The target was an Hpt domain-containing protein from Burkholderiales, possibly a single domain of it. Its site was a mostly helical surface mixing hydrophobic, small polar and basic side chains. The binder was a nanobody, numbered sequentially along its chain rather than by an antibody scheme.

Target sequence: MTIVSVASFEDESEVLDRTSLAKLAQLDPSGQSRLVERVLTTYQGSLARLRQQIVVGGVGADPSALRMGVHTLKSSSASIGALQLSQLCAEVEQTLREGRTEQLPGLVAQLQREADRVDAAVRRLMAV

Starting binder: EVQLVESGGGLVQAGGSLRLSCVASGITLSGDIVAWYRQPPGNERDWVATILPDMTFYADSVKGRFTVSRDNAKNTLYLQMNSLEPEDTATYYCWDLDHDIWGQGTLVTVSS

This is the structural model for those sequences.
Amino acid sequence: MTIVSVASFEDESEVLDRTSLAKLAQLDPSGQSRLVERVLTTYQGSLARLRQQIVVGGVGADPSALRMGVHTLKSSSASIGALQLSQLCAEVEQTLREGRTEQLPGLVAQLQREADRVDAAVRRLMAV
Amino acid sequence: EVQLVESGGGLVQAGGSLRLSCVASGITLSGDIVAWYRQPPGNERDWVATILPDMTFYADSVKGRFTVSRDNAKNTLYLQMNSLEPEDTATYYCWDLDHDIWGQGTLVTVSS
Repeated sequence: MTIVSVASFEDESEVLDRTSLAKLAQLDPSGQSRLVERVLTTYQGSLARLRQQIVVGGVGADPSALRMGVHTLKSSSASIGALQLSQLCAEVEQTLREGRTEQLPGLVAQLQREADRVDAAVRRLMAV
Repeated sequence: EVQLVESGGGLVQAGGSLRLSCVASGITLSGDIVAWYRQPPGNERDWVATILPDMTFYADSVKGRFTVSRDNAKNTLYLQMNSLEPEDTATYYCWDLDHDIWGQGTLVTVSS
């Protein structure tokens, strides 16, 4: 059973895993290279592009584009601590592998809603 | 059991090139965040480059001269170093962030 969690609107740590972000920060402990900001900025561009690819590929229009889009987004999201988005990408990927296309519209909708939350969380982190 | 082993270091003249390798055993590098660091003689360890599954980043001092890459089939991370300068002299280390494991280092000496 999938547990639906109503996360607090103000708790970005539930959208972006704090431990994952702290690990990234270790690569640039002085902050002089602004590595975390550079990663998040690059991720924002990737998220926008891959969401569009998933839209085009979704609901049976292009299963290959959908599969490639969620595969890439799964890995990229995990890298920045967007673990729920990464998990939703994995579920879409598995559903495609199993050929259970009747579940795809609901899963893609969940994925897009979580992507909105991730985008907002990233924007909030970068505005500070 | 789990280790990273760097190789490819050596003595090279300024303007030259070297390619460093970091071979993993006991873990799979695919999907991990992995980085190159260097420690110049008598100085602190400095960040050089980082590779994520689909993104790469470089310190300003090496951007345009160094390229990091990964060969998942060989479980190996590479650092291609071009246009080497004496200031690049250092022991170079790879670090797998996800497993928190460092290599032993490989010395690069750039002579003027």

All structures and binding effects here were inferred by computation, not observed. Each variant was built on the best design so far, the incumbent, and compared with it.

## Variant 1: W95F

It seemed that W95F, in CDR3, left predicted affinity much higher. The starting design had no reliable bound arrangement, whereas this variant settled with F95 against the target's L27. The smaller ring probably fitted beside that leucine more easily than tryptophan did. This became the incumbent.

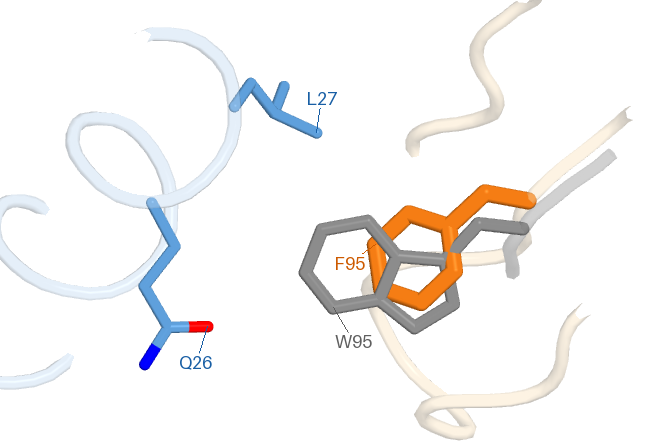
W95F is shown near target Q26 and L27, with the old side chain gray, the new one orange and target residues blue, as in all close-ups. Only one of the repeated predictions is pictured each time, with dashes for its possible hydrogen bonds; some don't hold up in repeat predictions, and the text doesn't count them.

## Variant 2: D54K and Y58R

Carrying D54K and Y58R in CDR2, the binder was predicted to attach far less firmly. D54 had rested against target T72, and the backbone of Y58 had hydrogen-bonded to target R38; now the binder could not be placed reliably. Added positive charge may have suited this partly basic site poorly, but neither edit was isolated. Both were dropped.

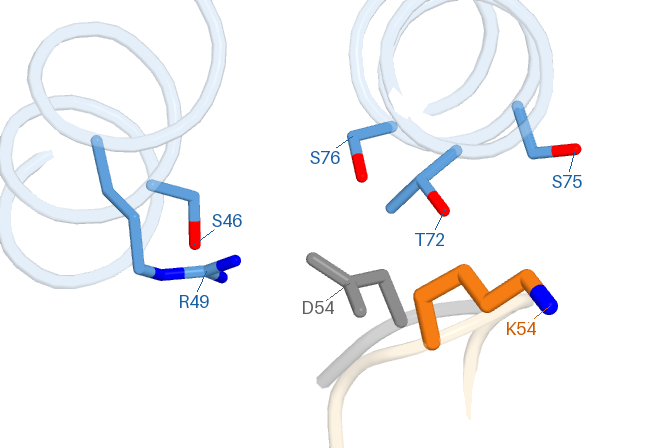
D54K is shown with target S46, R49, T72, S75 and S76.

## Variant 3: F95M

With F95M, modelled binding got much worse. The phenyl ring had lain against target L27, which methionine only grazed. A flexible chain apparently could not replace a broad, rigid face, so F95 stayed.

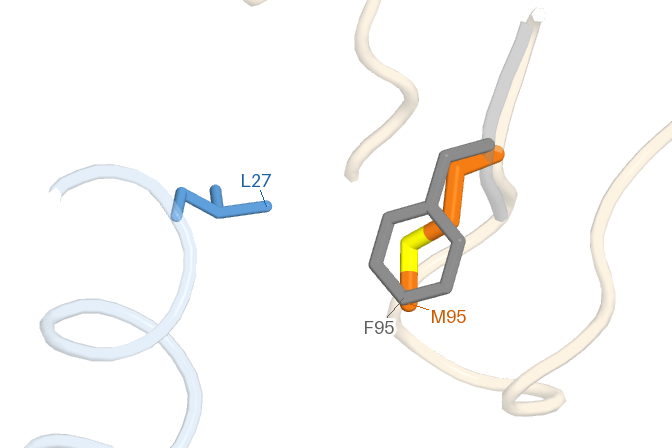
F95M is shown with target L27.

## Variant 4: M55K

The complex with the CDR2 edit M55K was computed to be far less tight than the incumbent's. M55 had nestled against target T42 and Y43, and with lysine no dependable pose emerged. Burying a charge where an uncharged chain had fitted was the likely cost. M55 was retained.

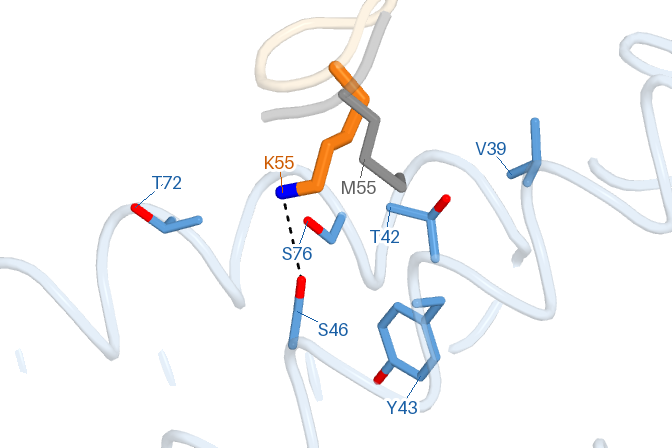
M55K is shown with target V39, T42, Y43, S46, T72 and S76.

## Variant 5: L52I and F57V

Set against the incumbent, the variant with L52I and F57V in CDR2 had superior predicted binding. L52 had only brushed target V39 and S79, while I52 sat firmly against V39. V57 kept the ring's contacts with target R38 and V39 but gave up L35 and T42.

Elsewhere, binder M55 reached target S76, and salt bridges formed from framework D60 to target R38 and from CDR3's D98 to target K23. Less bulk at 57 may have let the whole binder seat better, though the edits came together. Both were carried forward.

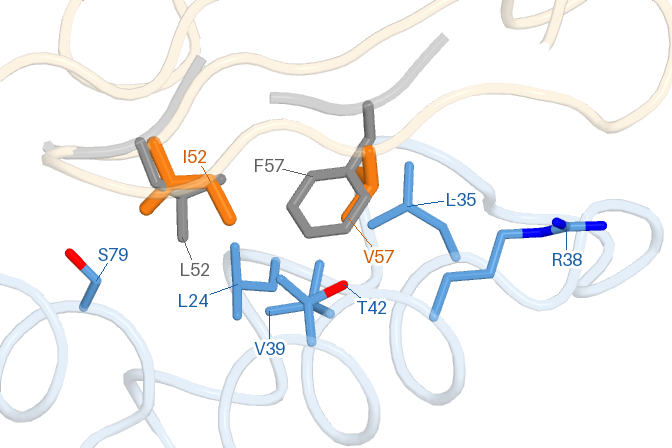
F57V and L52I are shown with target L24, L35, R38, V39, T42 and S79.

## Variant 6: D54T and A59Q

D54T and A59Q, both in CDR2, appeared to leave computed affinity higher. T54 kept the contact with target T72 but lacked aspartate's hydrogen bond to S75. Q59 lightly touched target R38, where alanine had made no lasting contact. A neutral residue at 54 may have been easier to bury, but the credit could not be divided. The pair entered the incumbent.

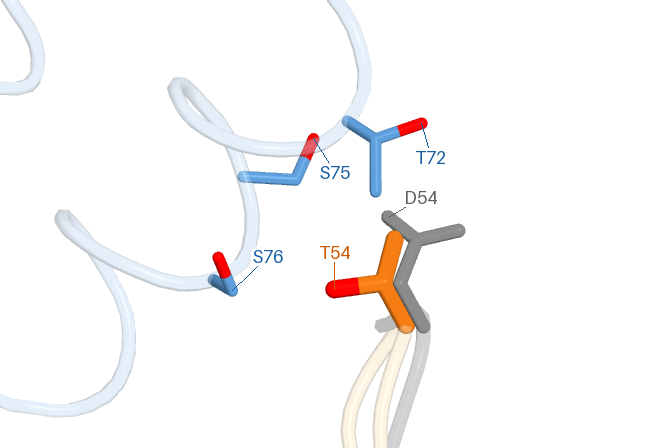
D54T is shown with target T72, S75 and S76.

## Variant 7: F95I

Carrying F95I, the binder was expected to attach much less firmly. Isoleucine scarcely reached target L27. Binder A35 gained contact with L27 and I52 with target S79, but the backbone hydrogen bond from Y58 to target R38 disappeared. As with methionine, hydrophobicity alone seemed insufficient, and F95 remained.

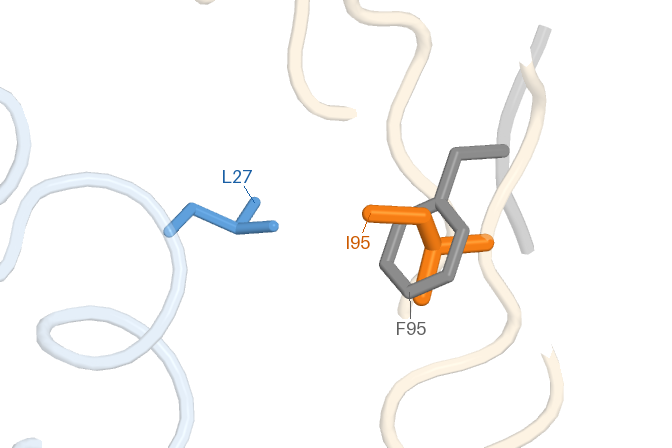
F95I is shown with target L27.

## Variant 8: Y58N

When it came to Y58N, predicted binding got worse. The hydrogen bond to target R38 survived, since it used the binder's backbone, so the contacts did not explain the decline. Tyrosine may have supported the local shape of CDR2, and it was kept.

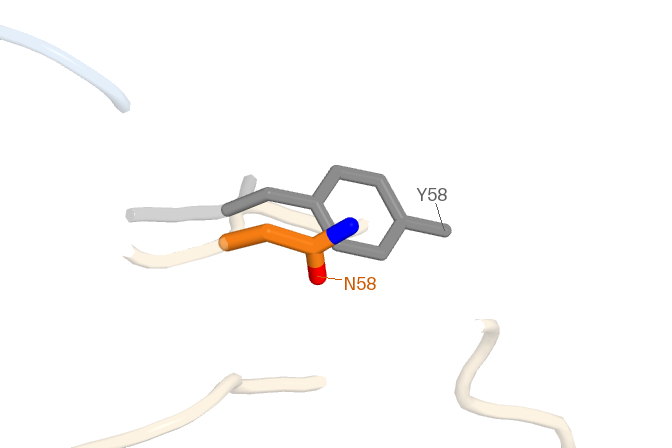
Y58N is shown, with no target residue close enough to be drawn.

## Variant 9: I52L

The I52L complex was modelled as about as tight as the incumbent's. Isoleucine had met target L24 and V39, and leucine held only V39. Either aliphatic shape seemed adequate, which suggested that F57V had driven the gain in variant 5. I52 stayed.

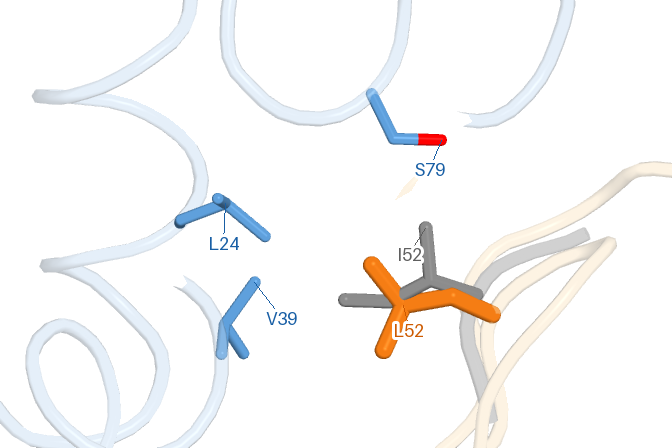
I52L is shown with target L24, V39 and S79.

## Variant 10: V57W

Compared with the incumbent, V57W was far inferior in predicted binding. Valine had fitted against target R38 and V39, but tryptophan left the binder without a credible pose. The large indole probably lacked room against this helix, and it was rejected.

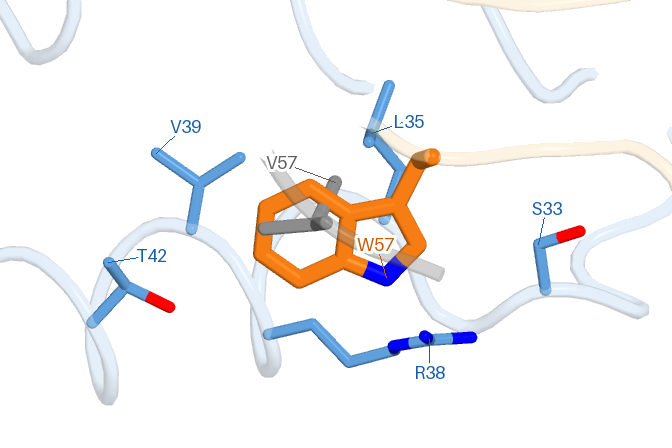
V57W is shown with target S33, L35, R38, V39 and T42.

## Variant 11: A35S and P53R

It seemed that A35S in CDR1 and P53R in CDR2 left predicted affinity lower. Residue 35 only skimmed target L27 in either form. P53 had lightly touched target S75 and S79, while arginine pressed against S75. Either a hydroxyl near leucine or a bulky charge near the serines could have been responsible. Neither edit was kept.

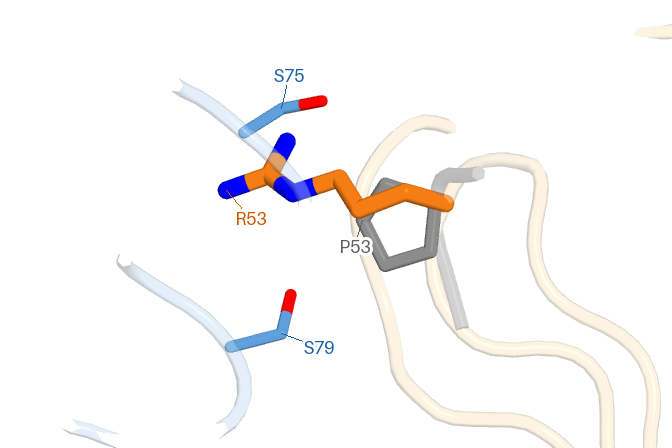
P53R is shown with target S75 and S79.

## Variant 12: V57F and F95W

With V57F and F95W restoring two starting residues, the binder was computed to attach far less firmly. Both touched more of the target: F57 added L35 and T42, and W95 added Q26. Binder I33 also reached target L27.

However, M55 lost target Y43 and S76, and D60 lost its salt bridge to target R38. The larger side chains apparently made local contacts at the expense of the overall fit. The incumbent stood.

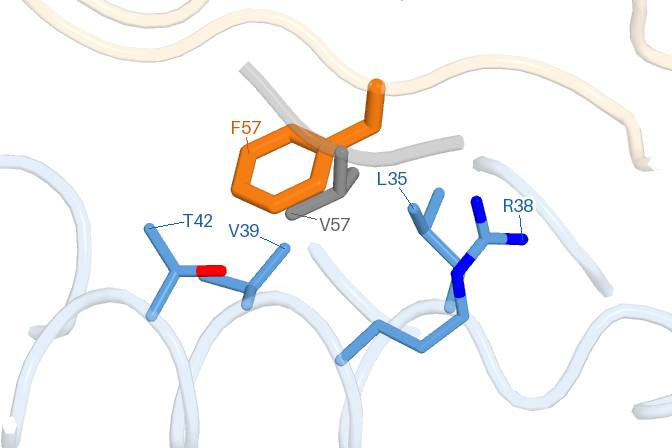
V57F is shown with target L35, R38, V39 and T42.

## Variant 13: T50F and Y58N

With T50F and Y58N in CDR2, modelled binding got much worse. F50 kept threonine's contact with target L27 and added L35, but N58 lost the backbone hydrogen bond to target R38. Framework D46 gained a hydrogen bond to target S33 while approaching the like-charged target D28. Y58N alone had cost less and preserved the R38 bond, so the added ring probably shifted the binder. Both edits were discarded.

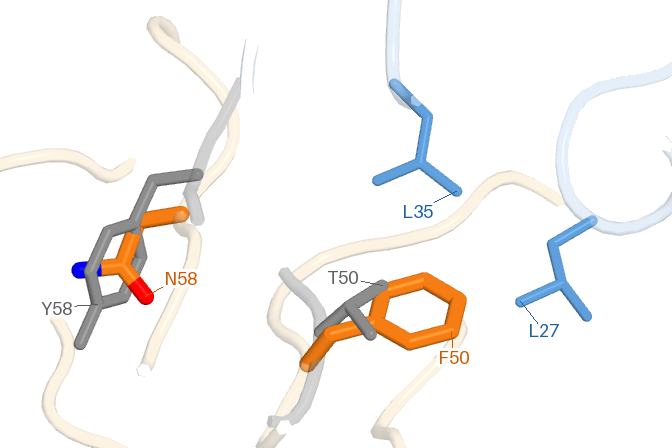
T50F and Y58N are shown with target L27 and L35.

## Variant 14: L97I and D98T

The complex carrying L97I and D98T in CDR3 was predicted to be much looser than the incumbent's. L97 had lain against target K23 and L27, and D98 had formed a salt bridge with K23. Afterwards no trustworthy pose remained. Threonine could not replace that charge, though the altered branching at 97 may also have mattered. Neither was adopted.

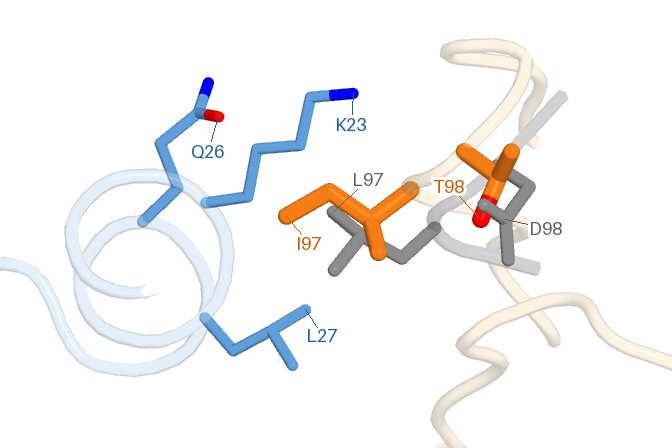
L97I and D98T are shown with target K23, Q26 and L27.

## Variant 15: Q59Y

Against the incumbent, Q59Y proved far inferior in computed binding. Glutamine had just reached target R38, whereas tyrosine leaned on S33 in a target loop. This exchange did not readily explain so large a loss, though the ring may have crowded the edge of the site. Q59 remained.

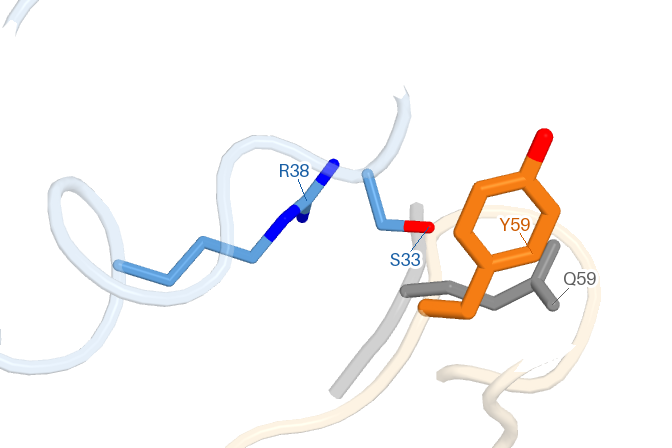
Q59Y is shown with target S33 and R38.

## Variant 16: P53A

P53A appeared to leave predicted affinity higher. Proline's faint contacts with target S75 and S79 gave way to a snug fit of alanine against S75. Arginine had also reached S75 in an unsuccessful pair, so the benefit perhaps came from small size and a less constrained backbone. This became the incumbent.

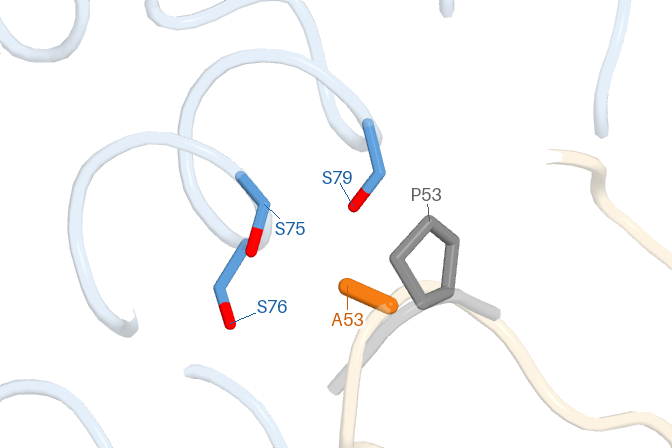
P53A is shown with target S75, S76 and S79.

## Variant 17: I52L

Carrying I52L alongside A53, the binder was expected to attach with about equal firmness. Both isomers contacted target L24, V39 and S79, and binder I33 gained contact with L24. The patch again seemed indifferent to branching, and I52 was retained.

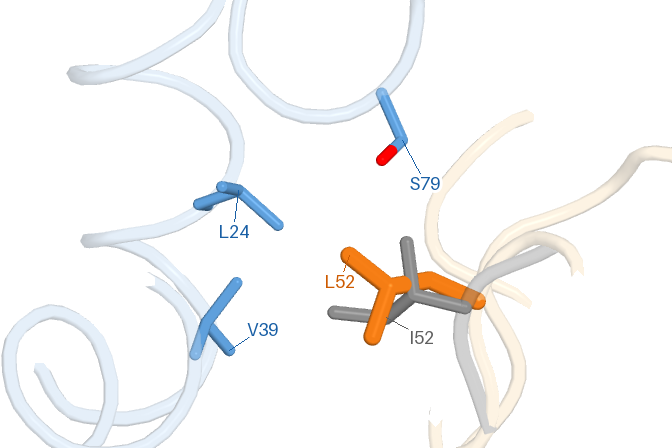
I52L is shown with target L24, V39 and S79.

The best design overall was variant 16, carrying L52I, P53A, D54T, F57V, A59Q and W95F. It had a confidently modelled interface and far better predicted binding than the start.

Final binder: EVQLVESGGGLVQAGGSLRLSCVASGITLSGDIVAWYRQPPGNERDWVATIIATMTVYQDSVKGRFTVSRDNAKNTLYLQMNSLEPEDTATYYCFDLDHDIWGQGTLVTVSS

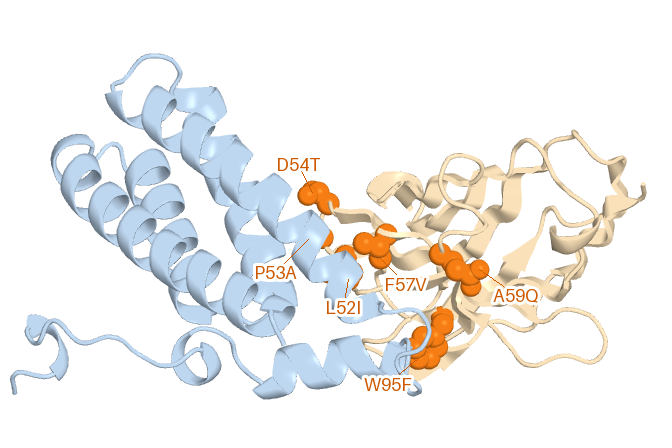
The whole final complex is shown, with the target pale blue, the binder pale orange and side chains that differ from the start as orange spheres.

For this target, the predictions favored close enclosure of its L27 by binder F95, L97 and T50, with framework Y37 hydrogen-bonding to that leucine's backbone. Position 95 did best with phenylalanine rather than an aliphatic chain or tryptophan.

Along CDR2, they favored isoleucine or leucine at 52 against target L24, V39 and S79, a small alanine at 53 against S75, and methionine at 55 against T42, Y43 and S76. Compact valine suited 57, beside target R38 and V39, and tyrosine was preferred at 58. T54 and Q59 were supported only as a pair. Acidic D60 and D98 complemented target R38 and K23, while framework W47 covered target S33, L35 and R38.

The predictions argued against added positive charge in CDR2, most clearly at 55, and against large rings at 57, 59 and probably 50. Extra local contact was no advantage when it disturbed the rest of the modelled interface.